Scientist: The target is a FlgN family protein from Marinitoga.

Target sequence: MPDINIKQIIHEELNILVDLFYFMEKLKNGILNNEDVKSLNYHLSKISEKSLELSKLEKQRIRIFEETSKMYNLKNTLNAFIDFFSKTDREVSDELKKMSEILLDISSTNETLKELLKTKLEYNDILIKLYKEPNNIPVYNKNGGYKNLIPNSGANWQG

Starting binder: DDDDDDDDDDEEETEEEREERIDAAFRRFGGGPSALIFAMLAEWYEELLKLARSGGDDDEEDYEELEENYEEAARRARAFEEAVDDDDD

Structure prediction before any mutation:
Amino acid sequence: MPDINIKQIIHEELNILVDLFYFMEKLKNGILNNEDVKSLNYHLSKISEKSLELSKLEKQRIRIFEETSKMYNLKNTLNAFIDFFSKTDREVSDELKKMSEILLDISSTNETLKELLKTKLEYNDILIKLYKEPNNIPVYNKNGGYKNLIPNSGANWQG
Amino acid sequence: DDDDDDDDDDEEETEEEREERIDAAFRRFGGGPSALIFAMLAEWYEELLKLARSGGDDDEEDYEELEENYEEAARRARAFEEAVDDDDD
Repeated sequence: MPDINIKQIIHEELNILVDLFYFMEKLKNGILNNEDVKSLNYHLSKISEKSLELSKLEKQRIRIFEETSKMYNLKNTLNAFIDFFSKTDREVSDELKKMSEILLDISSTNETLKELLKTKLEYNDILIKLYKEPNNIPVYNKNGGYKNLIPNSGANWQG
Repeated sequence: DDDDDDDDDDEEETEEEREERIDAAFRRFGGGPSALIFAMLAEWYEELLKLARSGGDDDEEDYEELEENYEEAARRARAFEEAVDDDDD
């Protein structure tokens, strides 16, 4: 396509990143609310879909940024373009800064998501071990019924 | 309680460092954040596969979809890393 307004491209990239972050929050809440794997995969698939849309737009922006950096002898870095646009189109500069802030939020939430998934796996491992080793909790084994039954989910929850 | 944000010296000084990390990721992944996000997706799918296996429900369509999505995300992240290495002068 001909040169599309860089402001429009950056605005669309920012909107996609905002949507992507929204689905990351949905994934986080889904883990906290014990949603099943199918629901969690849905949130991930939306993130993947948005990432693909983003990749198409960023190819256009990268091309425009390369041309602009050559034309005005700029470093090809985000900070150089934020400074350049602060003088020529402040809205673009502001949206680039918002993009950098959203990327930091995404990175921080990624670390939180990793920890939540690890904790959920460890909790499931504990439940499986308790089910396979029923003599760790002898109170329920006295009735002679289902000695492998989990004595109660609260027992391993008691920190 | 809520003011620990400035007492860790690296976190206080990291606002500009955070922006520089994002700028570096921009360049490392071909000037775009999508490669970073595909790498994150690959990690998240890997963990979700582990959860699905621990749940005891194997061989469902969702499990196969998870594996395909994991492999695609990892492939895309790797492809962006190769492109950056090739363009590095």

Colleague: The structures and binding changes here all come from computed predictions, not measurements.

Scientist: Take D to E at position 85, a binder loop residue with no steady target contact. Is the mutant predicted to hold on as well as the starting design, our reference?

Colleague: Yes, just as well, so the reference stays. E85 finds no lasting partner either, which probably explains why the extra length matters so little.

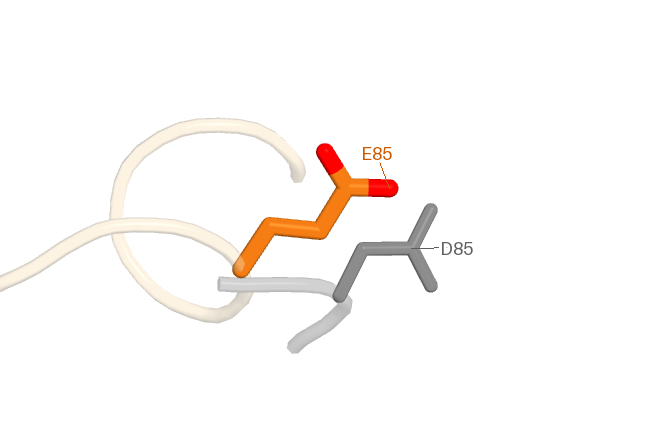
D to E at position 85, with the old binder laid onto the new pose and no target residue near enough to draw; close-ups show old side chains in gray, new ones in orange and target residues in blue. Here and below, any dashes link polar atoms that lie close in one sampled model; only those that persist from model to model count as bonds in the text.

Scientist: Is combining L to W at position 41, D to S at 62 and L to I at 66 likely to strengthen binding? L41 rests on target I47 and S48, D62 on target K38, and L66 on target V37 and N41.

Colleague: No, it probably weakens it, and no reliable pose emerges. Tryptophan may crowd its site, and serine gives up a negative charge beside a lysine, but the edits can't be separated.

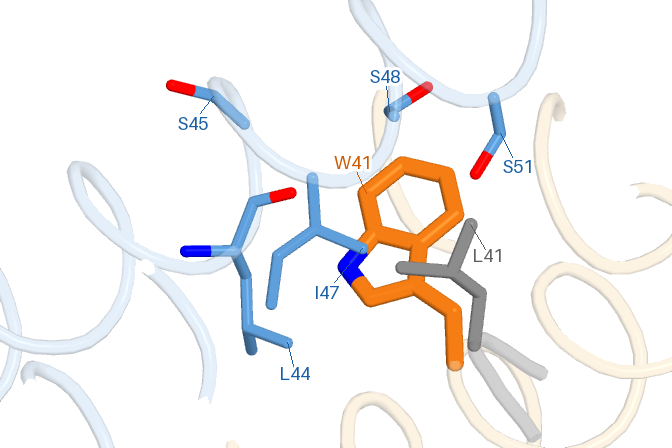
L to W at position 41, with target L44, S45, I47, S48 and S51.

Scientist: Does R to Y at position 18, with D to L at 23 and L to K at 41, weaken binding? R18 touches target L104, D23 hydrogen-bonds to the target's L78 backbone, and L41 meets target I47 and S48.

Colleague: Yes, predicted binding falls sharply, and the placement is uncertain. Burying a charge against target I47 could be costly, though the other edits may contribute.

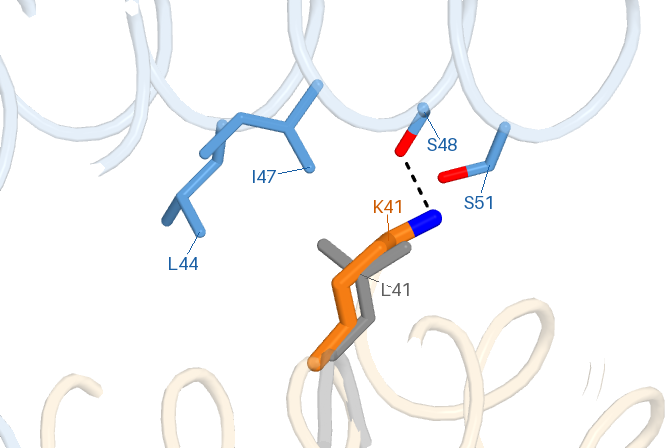
L to K at position 41, with target L44, I47, S48 and S51.

Scientist: Binder S54 hydrogen-bonds to target N124. Tell me whether S to F at position 54 affects predicted binding.

Colleague: It doesn't appear to. The ring lies against target N124 and I128, perhaps making up for the lost hydrogen bond. The reference is unchanged.

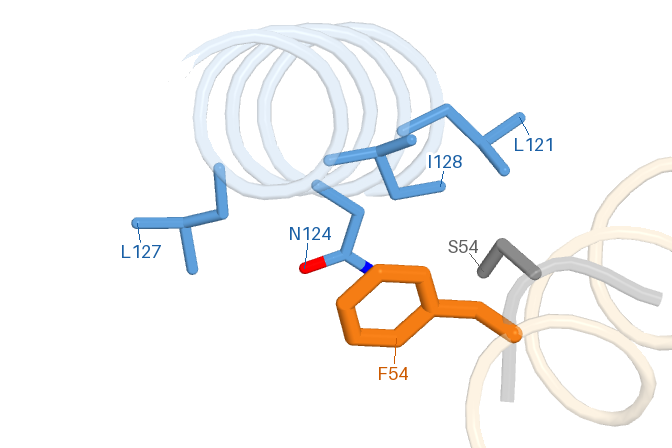
S to F at position 54, with target L121, N124, L127 and I128.

Scientist: Do A to I at position 25, R to K at 27 and F to L at 38 compromise recognition? A25 has no steady contact, R27 grazes target T77, and F38 covers target S51 and L52.

Colleague: No, predicted recognition is unaffected, and the reference stands. I25 brushes target L104 and S107, K27 has no regular partner, and L38 only skims target S51. Either the ring is dispensable or gains elsewhere offset its loss.

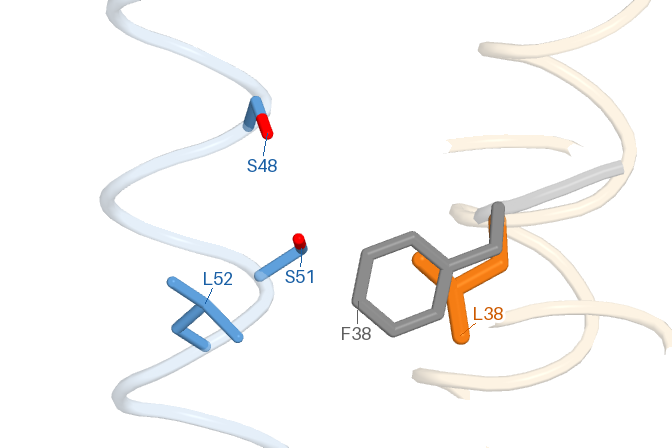
F to L at position 38, with target S48, S51 and L52.

Scientist: Binder E43 forms a salt bridge with target K114, and L51 touches target K120 and L121. W44 sits among target M24, L27, L44, I47, N110 and L113, hydrogen-bonding to N110. True or false: E to Y at position 43, W to V at 44 and L to Q at 51 would together favor binding.

Colleague: False; they are predicted to disfavor it strongly, leaving no trustworthy pose. Losing a charge pair while shrinking one nonpolar side chain and making another polar may be too much at once.

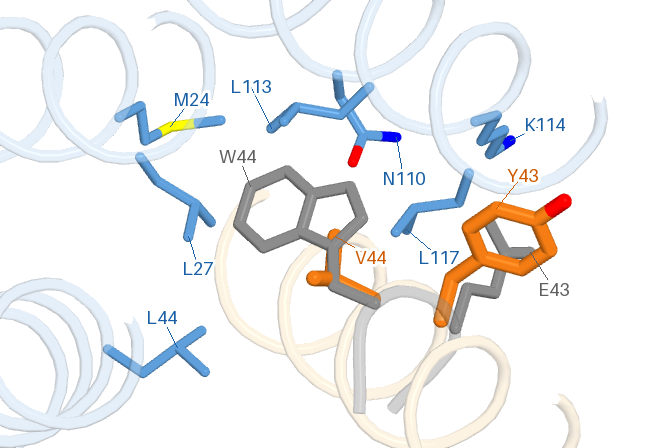
W to V at position 44 and E to Y at 43, with target M24, L27, L44, N110, L113, K114 and L117.

Scientist: With D to Y at position 23, L to I at 41 and E to Q at 65, does the mutant hold on as well? D23 bonds to the target's L78 backbone, L41 contacts target I47 and S48, and E65 hydrogen-bonds to target N41.

Colleague: Yes, just as well in the prediction, so we keep the reference. Y23 leans on target N79, I41 keeps leucine's partners, and Q65 only grazes target N41. Neither original hydrogen bond seems essential.

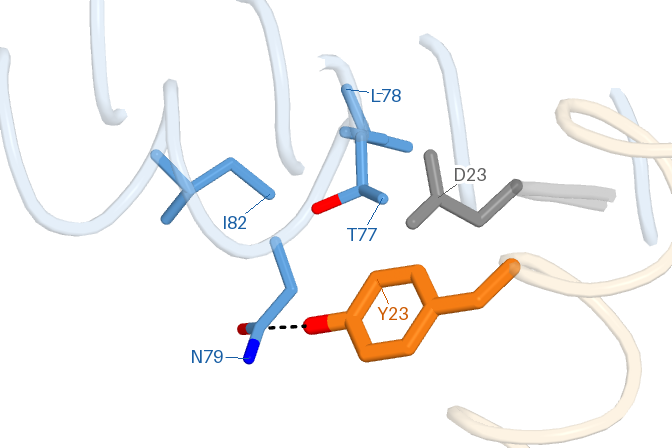
D to Y at position 23, with target T77, L78, N79 and I82.

Scientist: Binder E20 just brushes target N79. Is E to N at position 20 likely to strengthen binding?

Colleague: No, probably neutral, and it isn't kept. N20 has no steady contact, and binder D23 loses its bond to the target's L78 backbone, again suggesting that bond is expendable.

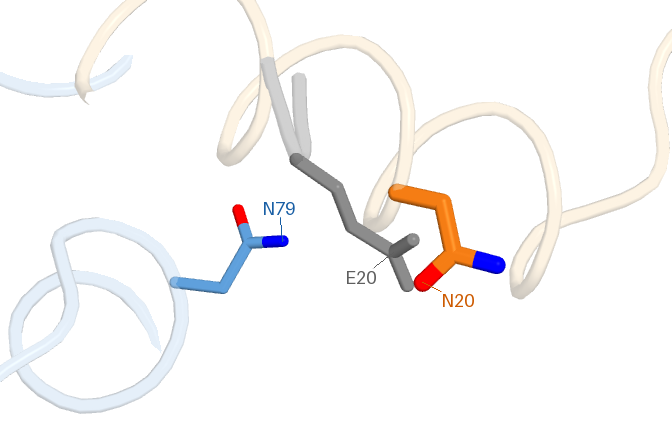
E to N at position 20, with target N79.

Scientist: Does E to M at position 43, on its own, weaken binding? That glutamate pairs with target K114.

Colleague: Yes, the prediction says it does. M43 settles against target L117 but cannot form the salt bridge, and neighboring binder W44 loses touch with target M24 and I47. The charge likely matters, which also fits the poor result of the mutant containing Y43.

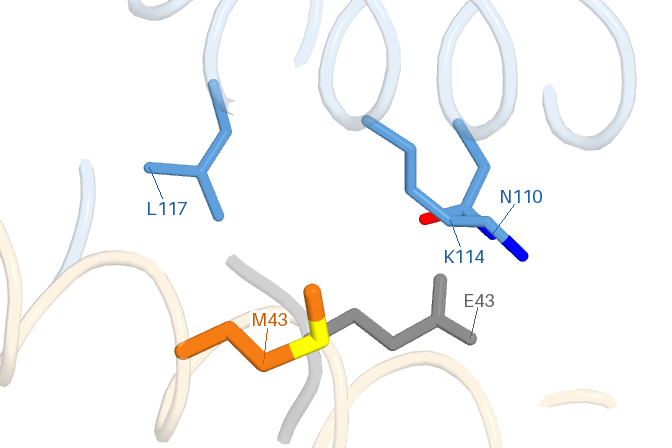
E to M at position 43, with target N110, K114 and L117.

Scientist: Binder R21 makes glancing contact with target L104. Tell me whether R to Y at position 21 affects binding.

Colleague: It doesn't appear to in the model. Y21 hydrogen-bonds to target S107, while binder E65 loses its bond to target N41, possibly an even trade. The starting design remains the reference.

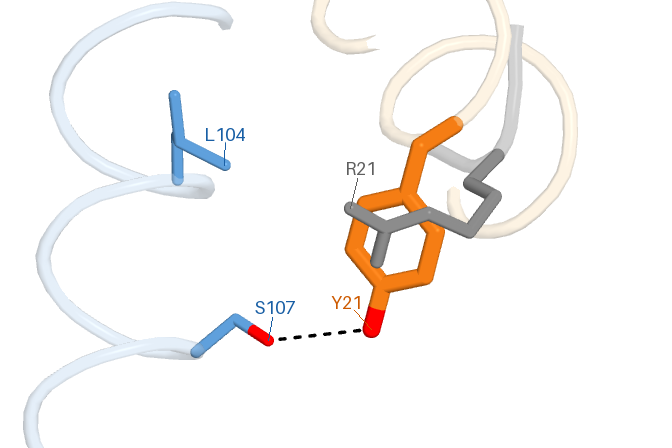
R to Y at position 21, with target L104 and S107.

Scientist: Does W to L at position 44 compromise recognition? The tryptophan contacts target M24, L27, L44, I47, N110 and L113, with a hydrogen bond to N110.

Colleague: No, predicted recognition improves, and this becomes the reference. The new leucine nestles against the target's L44, L113 and K114. Tryptophan's hydrogen bond is gone, as is the one from binder S54 to target N124, so contacts alone don't explain the gain. Perhaps leucine lets the helix seat more comfortably. The earlier valine is shorter and less suited to helices, though it came with other edits.

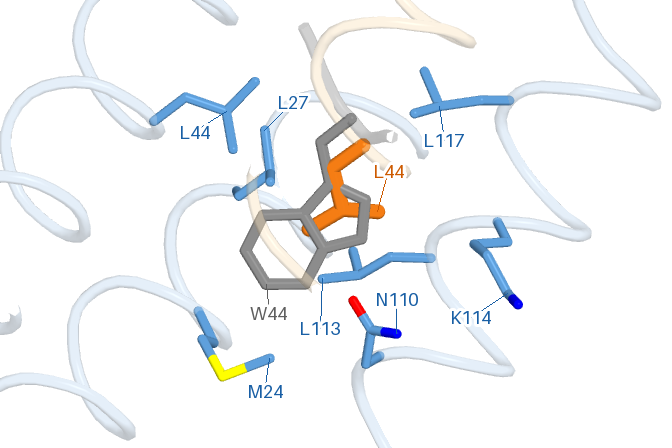
W to L at position 44, with target M24, L27, L44, N110, L113, K114 and L117.

Scientist: Binder F26 now lies against target F65, T77 and L78. True or false: relative to the reference, F to K at position 26 would favor binding.

Colleague: False; predicted binding is unaffected, so it isn't adopted. K26 touches and hydrogen-bonds to target N79 instead, and binder E43 gains a bond to target N110. Polar contacts may compensate for the aromatic packing.

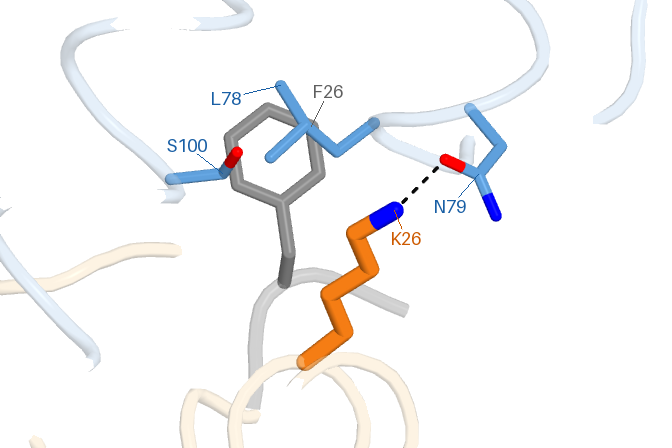
F to K at position 26, with the old binder laid onto the new pose and target L78, N79 and S100.

Scientist: Binder P33, near the start of the second helix, touches target L103. With P to N at position 33, does the mutant hold on as well?

Colleague: Yes, and it is predicted to hold even better, making it the reference. N33 keeps the contact with target L103 and adds a backbone hydrogen bond to target E58. Proline has no backbone NH to donate, so supplying one is a plausible reason. Binder D23 also gains bonds to target N79.

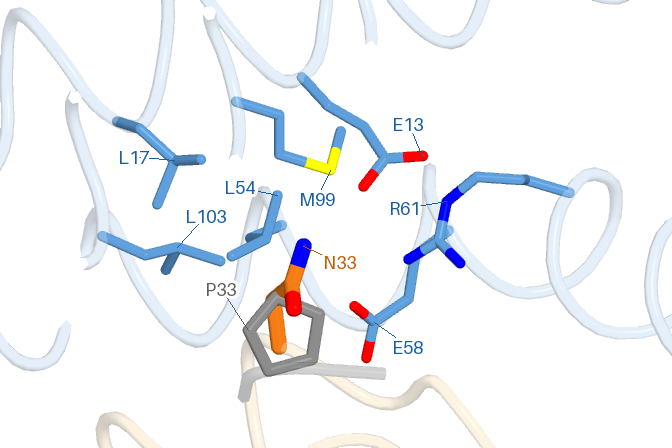
P to N at position 33, with target E13, L17, L54, E58, R61, M99 and L103.

Scientist: Are L to Q at position 41, D to L at 58 and R to E at 76 likely to strengthen binding? L41 sits on target I47 and S48, loop residue D58 has no steady contact, and R76 touches target L52.

Colleague: Yes, likely, and all three enter the reference. Q41 keeps leucine's packing and hydrogen-bonds to target S48 and S51. L58 reaches target V37 and K38, while E76 has no lasting contact. A neutral amide seems suited to those serines, and leucine adds nonpolar contact, but no edit can be credited alone.

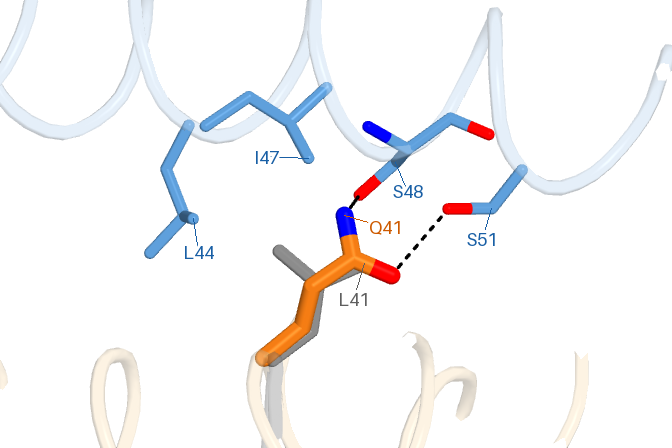
L to Q at position 41, with target L44, I47, S48 and S51.

Scientist: Binder R27 lightly touches target N76 and T77. Does R to E at position 27 weaken binding?

Colleague: No, modelled binding looks unaffected, and the reference stays. E27 rests on target T77. Neither partner is charged, which may be why reversing the charge is tolerated.

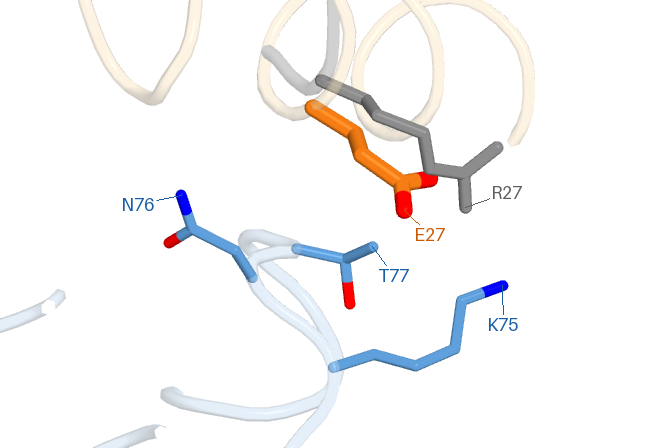
R to E at position 27, with target K75, N76 and T77.

Scientist: Binder L36 skims target L103. Tell me whether L to F at position 36 affects predicted binding.

Colleague: It doesn't appear to, so leucine stays. F36 only brushes target L103 and S107, probably too loosely for the extra bulk to help.

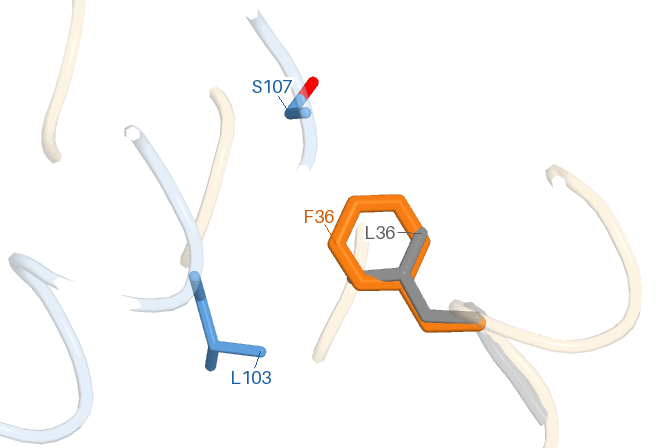
L to F at position 36, with target L103 and S107.

Scientist: Binder M40 lies against target S107 and N110. Does M to S at position 40 compromise recognition?

Colleague: Yes, predicted recognition suffers. S40 hydrogen-bonds to target N110 but gives up methionine's packing, and contacts along the binder's first helix rearrange. Even beside polar residues, filling the space seems worth more than that bond.

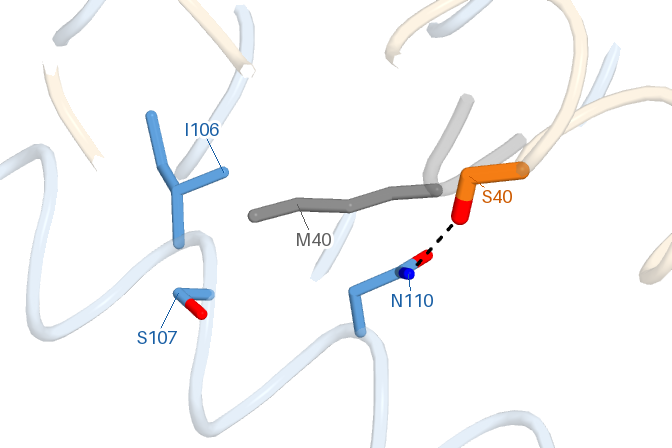
M to S at position 40, with target I106, S107 and N110.

Scientist: Which design is best overall?

Colleague: The reference carrying P to N at position 33, L to Q at 41, W to L at 44, D to L at 58 and R to E at 76. It is predicted to bind far better than the start, with a confidently modelled interface.

Final binder: DDDDDDDDDDEEETEEEREERIDAAFRRFGGGNSALIFAMQAELYEELLKLARSGGDLDEEDYEELEENYEEAAREARAFEEAVDDDDD

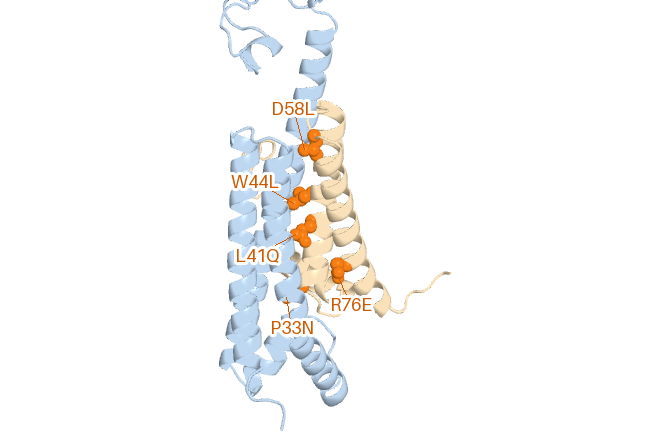
The final complex, with the target pale blue, the binder pale orange and side chains that differ from the start as orange spheres.

Scientist: So what does this target want from a binder?

Colleague: The predictions favor an interface carried by the binder's second helix. They favor a free backbone NH at position 33 for target E58, a long nonpolar side chain at 40, an acid at 43 for target K114, and leucine over tryptophan at 44. Glutamine at 41, facing target S48 and S51, and leucine at 58, beside target V37 and K38, are favored as part of a set with E76. Binder S34, I37, Y45 and L48 also line the interface but are never varied.

Positions 20, 21, 26, 27, 36, 54 and 85 tolerate the substitutions tried without gain. The predictions argue against removing the charge at 43 or shrinking 40 to serine. Less certainly, since the edits come in groups, they argue against tryptophan or lysine at 41 and valine at 44.